# Fitting a nanobody to ribosomal protein uS8

How can one binder satisfy charged and oily groups on the same surface? This site on small ribosomal subunit protein uS8 from Lawsonia intracellularis mixes acidic Glu41, Glu42 and Glu69 with basic Lys60, aromatic Tyr44, Tyr61 and Tyr62, and nonpolar Leu95. Burying a charge without a partner is costly, while nonpolar surfaces reward a close fit.

Target: MMTDPISDMLTRIRNAQLALHKDVAIPYSKIKYSIANILKEEGYINELTLNNGTITLYFKYYKGKAAIEGLRRISKSGRRVYVSTHDIPSVQNGLGICILSTSIGVIGCNKARCSKVGGELLCEVW

Starting nanobody: DVQLQESGGGLVQAGGSLRLSCAASGSVSDMDVMGWWRQAPGKEREFVARILKSGRIDLADSVKGRFTISIDSAENTLALQMNRLKPEDTAVYYCFARSFFKYWGQGTQVTVSS

Predicted structure:
């Protein structure tokens, strides 16, 4: 039984990139798929596909370095972190992103600020 | 690899307008993110506006309704139209682009007098 599926997703990404794999397979969930789409839109990954309950992320590399420099799980199943619109953190002075679960869906920090919603602070990416 | 050059800064009275431009040596359509950050004296560099490859635009709350960001693919430039300028907008404005690497321009000074 997976107790923190988002931590599992981030760990799979981190491990696959350390091993310089071209892609990584992640078991489907709505939240994980939403995170994957944000990563693609932000340009952290080349592509994603969904087949038979499996999300596949295709990584970007240049000379052995991944486009994703860092990943941090913030809210955890044993310790949830919620923020108001005003408390949404700036990642790398705005150069990175954070991802929230909000009343309007799983969205990036910039969209959350624009929509004036807060939510559960899931993770940070840079 | 990619060089960014800002232009269009200057002195303007409050309520006025300026248009910043950023010329890129690489194709702007290949960038995942392009945008503008600014740094006022004694403050950290702060986000102003960005445009993603998808066309999605994000603006800082302090500039919404006043600033517009755009890309001219034909001229290979990024622009920032700044309207209803306030003295608080005084800063050095930096063009930013990210593909695999992060690229910064040299900055252009914008000064808004009261």
């Amino acid at each position: 039984m997976m107790t923190d599926p988002i931590s599992d997703m981030l760990t799979r990404i981190r491990n696959a990139q350390l091993a310089l794999h071209k892609d990584v397979a992640i078991p489907y969930s709505k939240i994980k798929y939403s995170i994957a789409n944000i990563l693609k839109e932000e340009g952290y990954i080349n592509e994603l596909t969904l087949n038979n309950g499996t999300i596949t992320l295709y990584f970007k590399y240049y000379k052995g370095k991944a486009a994703i420099e860092g990943l941090r799980r913030i809210s955890k199943s044993g310790r949830r972190v919620y923020v108001s619109t005003h408390d949404i953190p700036s990642v790398q002075n705005g150069l990175g992103i954070c991802i929230l679960s909000t009343s309007i869906g799983v969205i990036g920090c910039n969209k959350a600020r624009c929509s004036k919603v807060g939510g559960e602070l899931l993770c940070e990416v840079w | 690899d990619v060089q960014l050059q800002e232009s269009g800064g200057g002195l303007v009275q409050a309520g006025g307008s300026l248009r910043l431009s950023c010329a890129a040596s690489g194709s702007v359509s290949d960038m995942d993110v392009m945008g503008w950050w600014r740094q006022a004296p004694g403050k950290e560099r702060e986000f102003v506006a960005r445009i993603l490859k998808s066309g999605r635009i994000d603006l800082a709350d302090s500039v919404k309704g006043r600033f517009t960001i755009s890309i001219d693919s034909a001229e290979n430039t990024l622009a920032l139209q700044m309207n209803r300028l306030k003295p608080e907008d005084t800063a050095v404005y930096y063009c930013f682009a990210r593909s695999f690497f992060k690229y910064w321009g040299q900055g252009t000074q914008v000064t808004v007098s009261s």

All structures and binding outcomes here are computed, and none has been checked by experiment. Numbering runs sequentially along each chain, without an antibody scheme. Mutations are always in the binder, and the residues they contact are the target's. The starting nanobody is the current lead until a candidate beats it.

## 1. Asp58→Gln

Q: Asp58 in CDR2 rests against target Asn110. Is weaker binding expected with Gln?

A: Yes, weaker binding is predicted. Gln still meets Asn110, but binder Arg56 loses its salt bridge to target Glu42. The aspartate may help position that arginine.

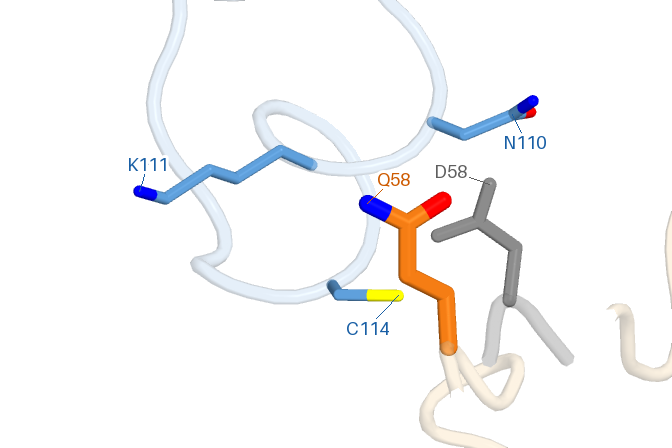
Asp58→Gln near Asn110, Lys111 and Cys114, with the old side chain gray, the new one orange and target residues blue. The close-ups each come from a single predicted structure, whose polar contacts are dashed; some don't hold up in repeat predictions, and the text doesn't count them.

## 2. Asp32→Asn, Ser54→Tyr, Arg98→Lys

Q: Asp32 in CDR1 pairs with target Lys60, Ser54 in CDR2 hydrogen-bonds to Glu41, and Arg98 in CDR3 touches Tyr44 and bonds to the Glu42 backbone. Can this triple mutant out-bind the current lead?

A: No, it is predicted to fall short. Asn32 reduces the salt bridge to a hydrogen bond and Tyr54 loses contact, though Lys98 bonds to the Glu42 and Gly43 backbones. No single mutation can be blamed.

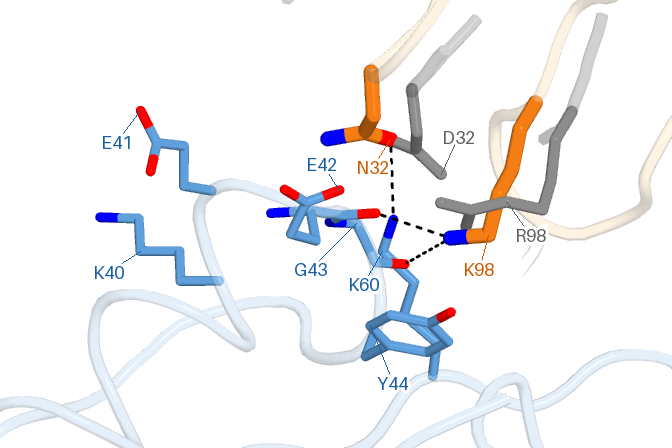
Asp32→Asn and Arg98→Lys near target Glu42, Gly43, Tyr44 and Lys60.

## 3. Arg98→His

Q: Arg98 engages target Tyr44 and the Glu42 backbone. Is His worth trying?

A: Probably not; binding is predicted to fall. His keeps both contacts, but binder Trp37 loses target Asn93 and Leu95, and Arg56 loses Glu42. New contacts elsewhere suggest that the shorter side chain shifts the binder.

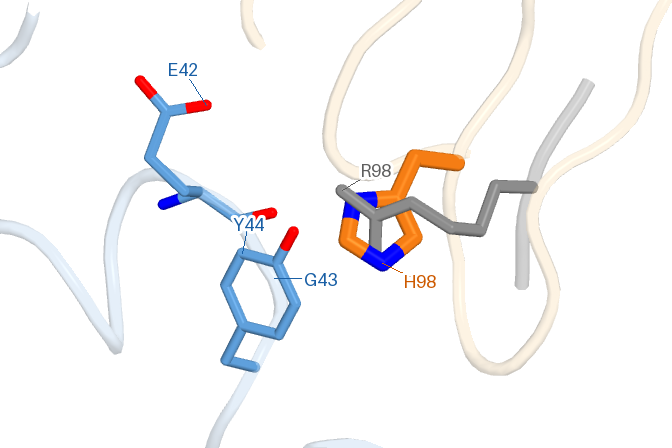
Arg98→His near target Glu42, Gly43 and Tyr44.

## 4. Arg56→Tyr

Q: Arg56 in CDR2 forms salt bridges with target Glu41 and Glu42. Should we expect Tyr to bind less well?

A: No, comparable binding is expected. Tyr only grazes Glu41 and Lys111. The salt bridges seem dispensable, perhaps because water competes for these charges.

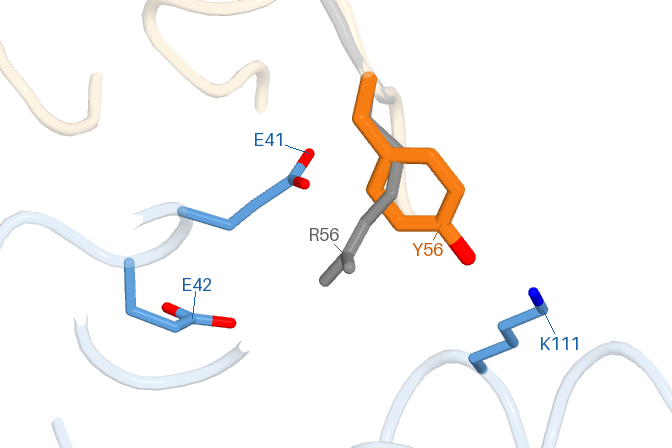
Arg56→Tyr near target Glu41, Glu42 and Lys111.

## 5. Lys102→Arg

Q: Lys102 in CDR3 pairs with target Glu69. Can Arg out-bind it?

A: Yes, it is predicted to, and this candidate becomes the current lead. The salt bridge persists, and arginine's broad guanidinium group may meet the carboxylate with better geometry.

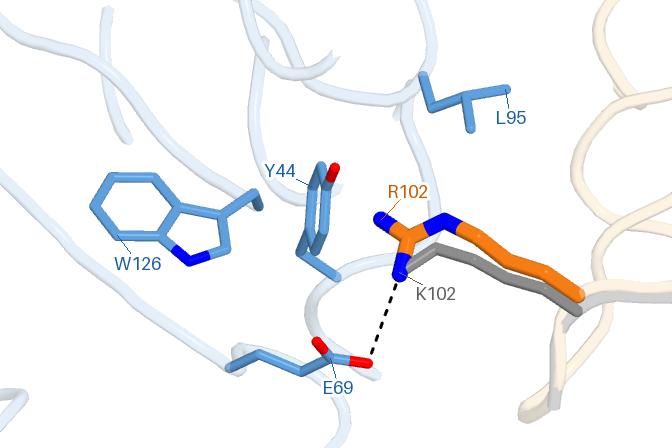
Lys102→Arg near target Tyr44, Glu69, Leu95 and Trp126.

## 6. Ile57→Thr, Phe100→Tyr, Phe101→Ile

Q: Ile57 in CDR2 has no lasting target contact. In CDR3, Phe100 lies along target Lys60 to Tyr62 and Lys65 to Ala67, while Phe101 touches Tyr62. Are these mutations worthwhile?

A: Probably, yes. A large gain is predicted, and all three enter the current lead. Thr57 makes no contact, Tyr100 covers just Lys60 to Tyr62, and Ile101 keeps Tyr62. Binder Arg98 gains contact with Tyr44, while Ser54 loses its bond to Glu41. These contacts do not explain the gain or single out a mutation.

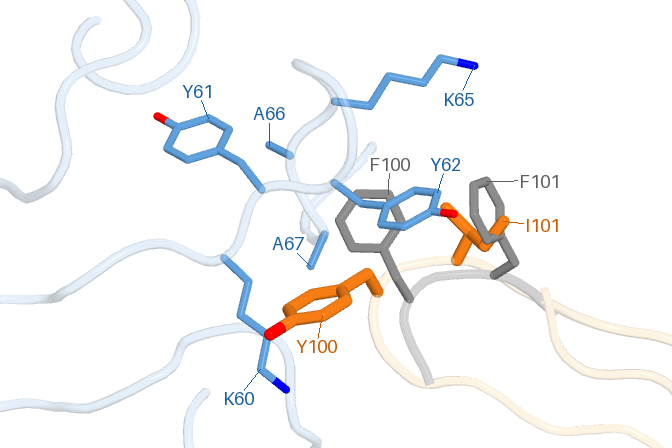
Phe100→Tyr and Phe101→Ile near target Lys60, Tyr61, Tyr62 and Ala67.

## 7. Tyr100→His

Q: Tyr100 lies against target Lys60, Tyr61 and Tyr62. Is weaker binding expected with His?

A: No, similar binding is predicted. His gives up Lys60 but keeps both tyrosines, so a smaller ring appears sufficient.

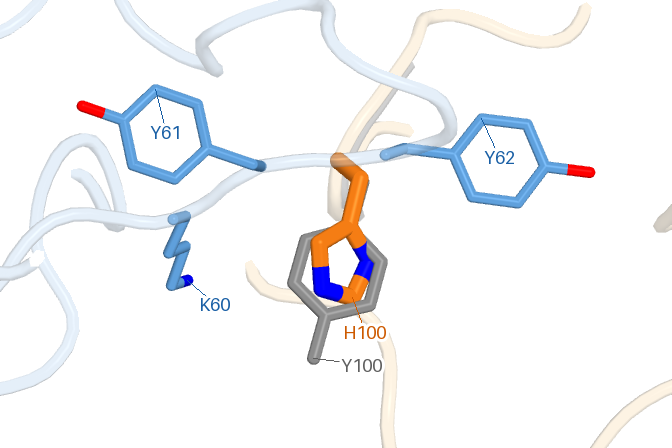
Tyr100→His near target Lys60, Tyr61 and Tyr62.

## 8. Arg56→Pro

Q: Arg56 bridges target Glu41 and Glu42. Can the Pro variant out-bind the current lead?

A: No, it falls short in the prediction. Pro makes no lasting contact, and binder Leu52 shifts from Glu41 to Glu42. Since Tyr is tolerated without the bridges, proline's constrained backbone or small size is the likelier cause.

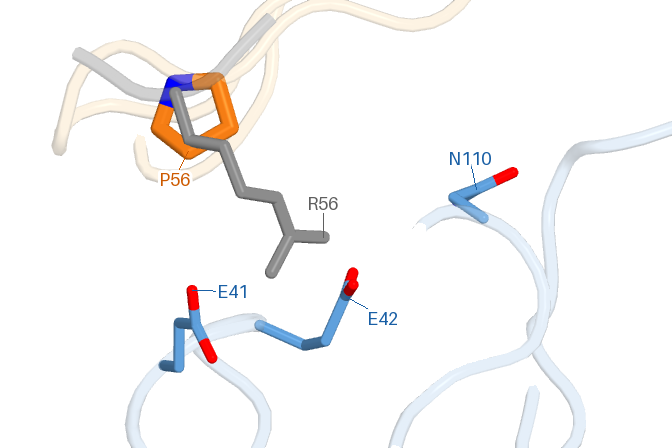
Arg56→Pro near target Glu41, Glu42 and Asn110.

## 9. Asp32→Glu, Asp58→Gly, Arg98→Phe

Q: Asp32 meets target Gly43 and Lys60, Asp58 meets Asn110, and Arg98 meets Glu42 and Tyr44. Is this combination worth it?

A: Probably not; predicted binding falls sharply. The binder cannot be placed reliably, so its contacts are unknown. Phe cannot donate arginine's hydrogen bond, but any of the three mutations could contribute.

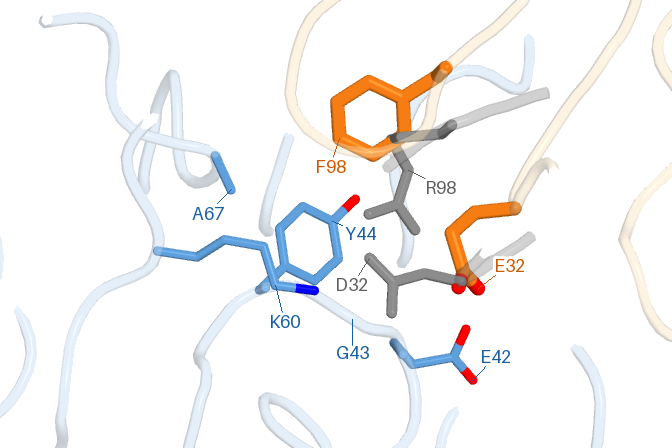
Arg98→Phe and Asp32→Glu near target Glu42, Gly43, Tyr44 and Lys60.

## 10. Ser99→Asn, Tyr100→Phe, Arg102→Lys

Q: Ser99 in CDR3 brushes target Gly43 and Lys60, Tyr100 covers Lys60 to Tyr62, and Arg102 pairs with Glu69. Should we expect this candidate to bind less well?

A: No, comparable binding is expected. Asn99 skims Gly43, Phe100 keeps Lys60 and Tyr62, and Lys102 retains the salt bridge. Arginine's earlier advantage may depend on context or be offset here.

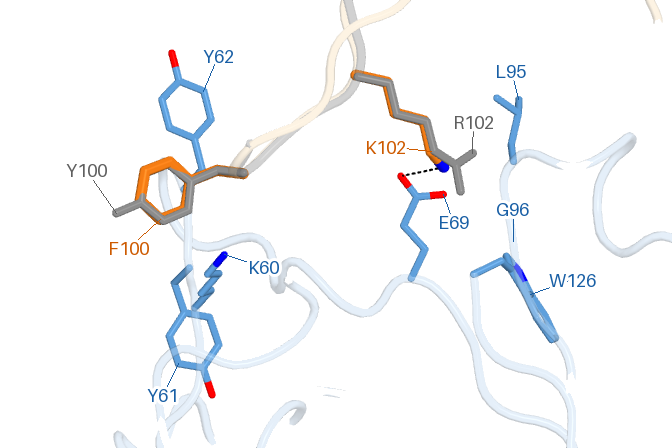
Tyr100→Phe and Arg102→Lys near target Lys60, Tyr62 and Glu69.

## 11. Asp32→Gln

Q: Asp32 sits against target Gly43 and pairs with Lys60. Can Gln out-bind it?

A: No, a tie is predicted. Gln keeps Gly43 without the salt bridge, suggesting that charge is not essential here.

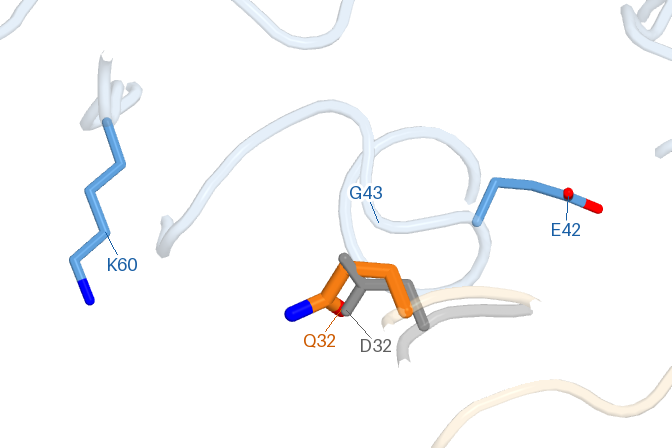
Asp32→Gln near target Glu42, Gly43 and Lys60.

## 12. Arg56→Ser, Asp58→Tyr, Tyr100→Phe

Q: Arg56 pairs with target Glu41 and Glu42, Asp58 touches Asn110, and Tyr100 covers Lys60 to Tyr62. Is it worth changing all three?

A: Probably not; a drop in binding is predicted. Tyr58 spreads over Asn110, Lys111 and Cys114, but Ser56 hardly reaches Glu41 and Phe100 keeps only Tyr62. The added surface apparently fails to cover the losses.

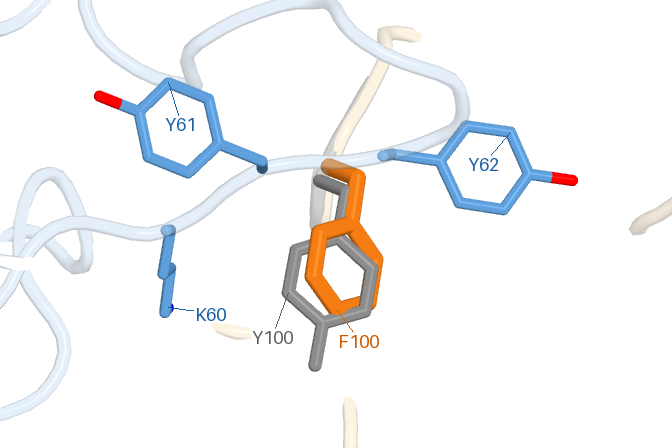
Tyr100→Phe near target Lys60, Tyr61 and Tyr62.

## 13. Phe96→Arg

Q: Phe96 in CDR3 presses against target Leu95. Is weaker binding expected with Arg?

A: Yes, much weaker binding is predicted. Arg still touches Leu95, but probably buries an unpaired charge in the nonpolar patch shared with binder Trp37 and Trp104.

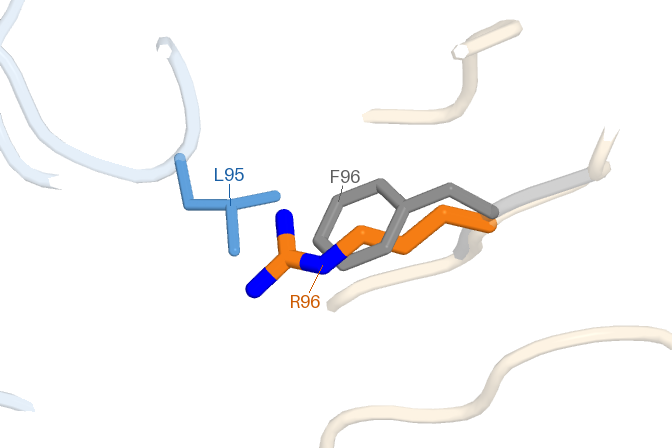
Phe96→Arg beside target Leu95.

## 14. Asp32→Ala, Arg98→Ser, Ser99→His

Q: Asp32 pairs with target Lys60, Arg98 holds Glu42 and Tyr44, and Ser99 brushes Gly43 and Lys60. Can this candidate out-bind the current lead?

A: No, it is predicted to fall far short. Ala32 and Ser98 make only glancing contacts, and binder Trp37 loses Asn93 and Leu95. The His99 backbone bonds to Lys60, but the two shortened side chains plausibly leave gaps.

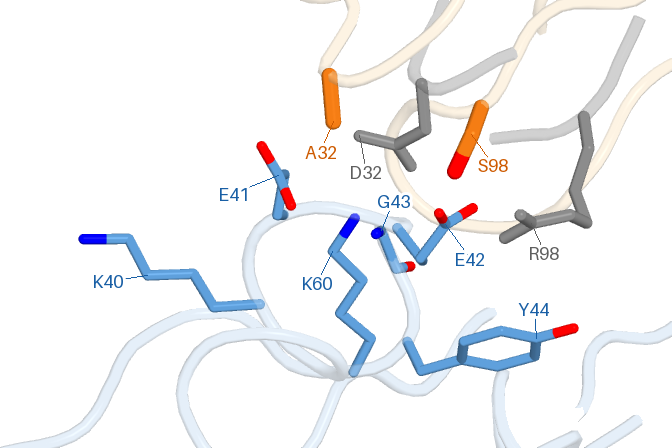
Asp32→Ala and Arg98→Ser near target Glu42, Gly43, Tyr44 and Lys60.

## 15. Ser99→Phe

Q: Ser99 makes faint contact with target Gly43 and Lys60. Is Phe worth trying?

A: Probably, yes. A gain is predicted, making this the current lead. Phe has no lasting target contact, but binder Arg102 now hydrogen-bonds to Gln92 and rests on Leu95. The benefit may come from reshaping CDR3.

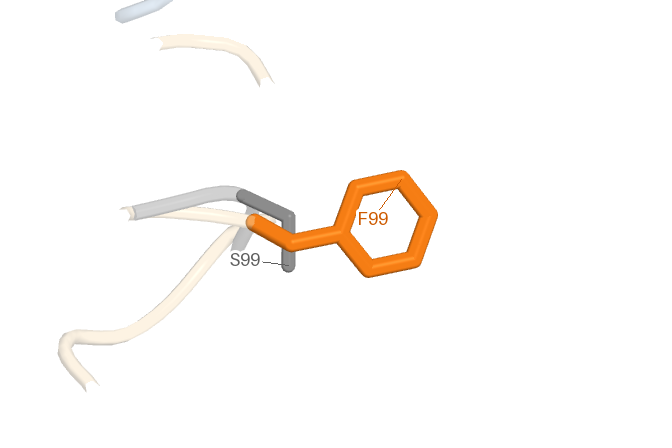
Ser99→Phe, with no target residue close enough to draw.

## 16. Tyr100→Asp

Q: Tyr100 covers target Lys60, Tyr61 and Tyr62. Should we expect Asp to bind less well?

A: Yes, far weaker binding is predicted. Asp keeps only Tyr62, while binder Asp1 and Arg102 lose hydrogen bonds to Tyr62 and Gln92, respectively. A small carboxylate probably cannot replace a ring against this aromatic surface.

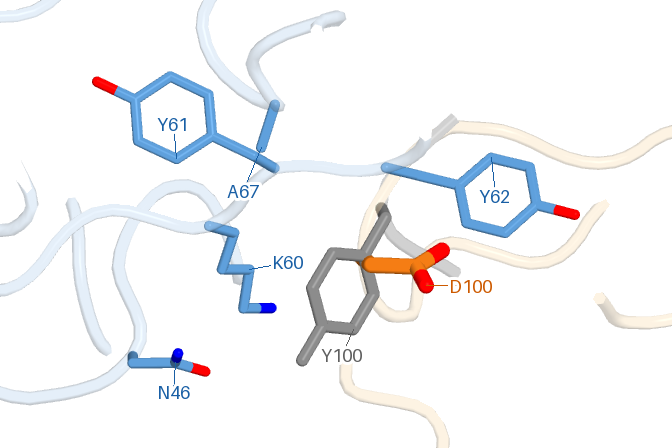
Tyr100→Asp near target Lys60, Tyr61 and Tyr62.

## 17. Asp32→Ser

Q: Asp32 touches target Gly43 and pairs with Lys60. Can Ser out-bind it?

A: No, predicted binding falls far short. Ser hydrogen-bonds to Lys60 but leaves Gly43; binder Arg98 loses the Glu42 backbone, and Tyr100 loses Tyr61. Since neutral Gln is tolerated, lost bulk may matter more than lost charge.

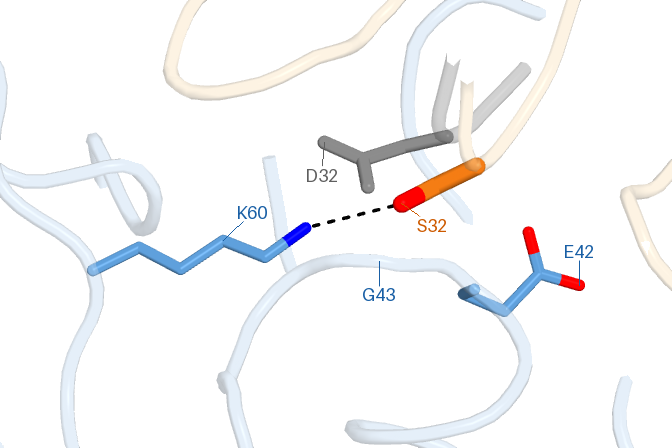
Asp32→Ser near target Glu42, Gly43 and Lys60.

## 18. Asp58→Ser, Arg98→Lys, Arg102→Pro

Q: Asp58 touches target Asn110, Arg98 holds Glu42 and Tyr44, and Arg102 engages Glu69, Gln92 and Leu95. Are these mutations worthwhile?

A: Probably not; a steep fall in binding is predicted. Ser58 keeps Asn110, but Lys98 merely skims Tyr44 and Ala67, and Pro102 loses contact. Releasing both CDR3 anchors is a likely cause.

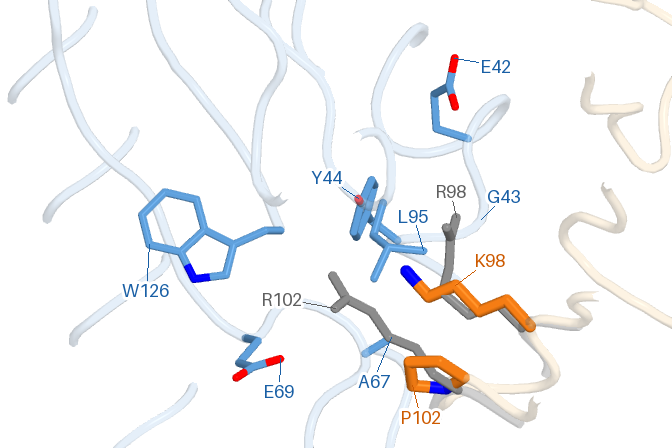
Arg98→Lys and Arg102→Pro near target Glu42, Tyr44, Glu69 and Leu95.

## What this target wants

The best design is candidate 15, which carries Ile57→Thr, Ser99→Phe, Phe100→Tyr, Phe101→Ile and Lys102→Arg. It has a confidently modelled interface and is predicted to bind far better than the starting nanobody.

Final nanobody: DVQLQESGGGLVQAGGSLRLSCAASGSVSDMDVMGWWRQAPGKEREFVARILKSGRTDLADSVKGRFTISIDSAENTLALQMNRLKPEDTAVYYCFARFYIRYWGQGTQVTVSS

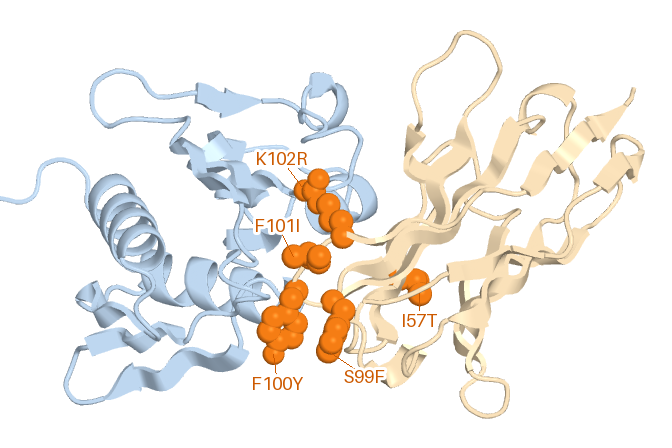
The final complex, with the target pale blue, the binder pale orange and side chains that differ from the start as orange spheres.

The predictions favor nonpolar cover for target Leu95, supplied by binder Phe96 and the unvaried Trp37 and Trp104. They favor Arg98 against target Tyr44 and the Glu42 backbone, and a positive residue at 102, preferably Arg, facing Glu69. Binder position 100 suits a ring, such as Tyr or His, against target Tyr61 and Tyr62, with Ile101 alongside. Phe99 seems to help indirectly.

At binder position 32, Asp or Gln fills the space by target Gly43. In CDR2, Asp58 is favored beside target Asn110, while position 56 accepts Arg or Tyr. The predictions argue against Arg at 96, Asp at 100, Ser at 32 and Pro at 56, and every candidate that replaces Arg98 fares worse.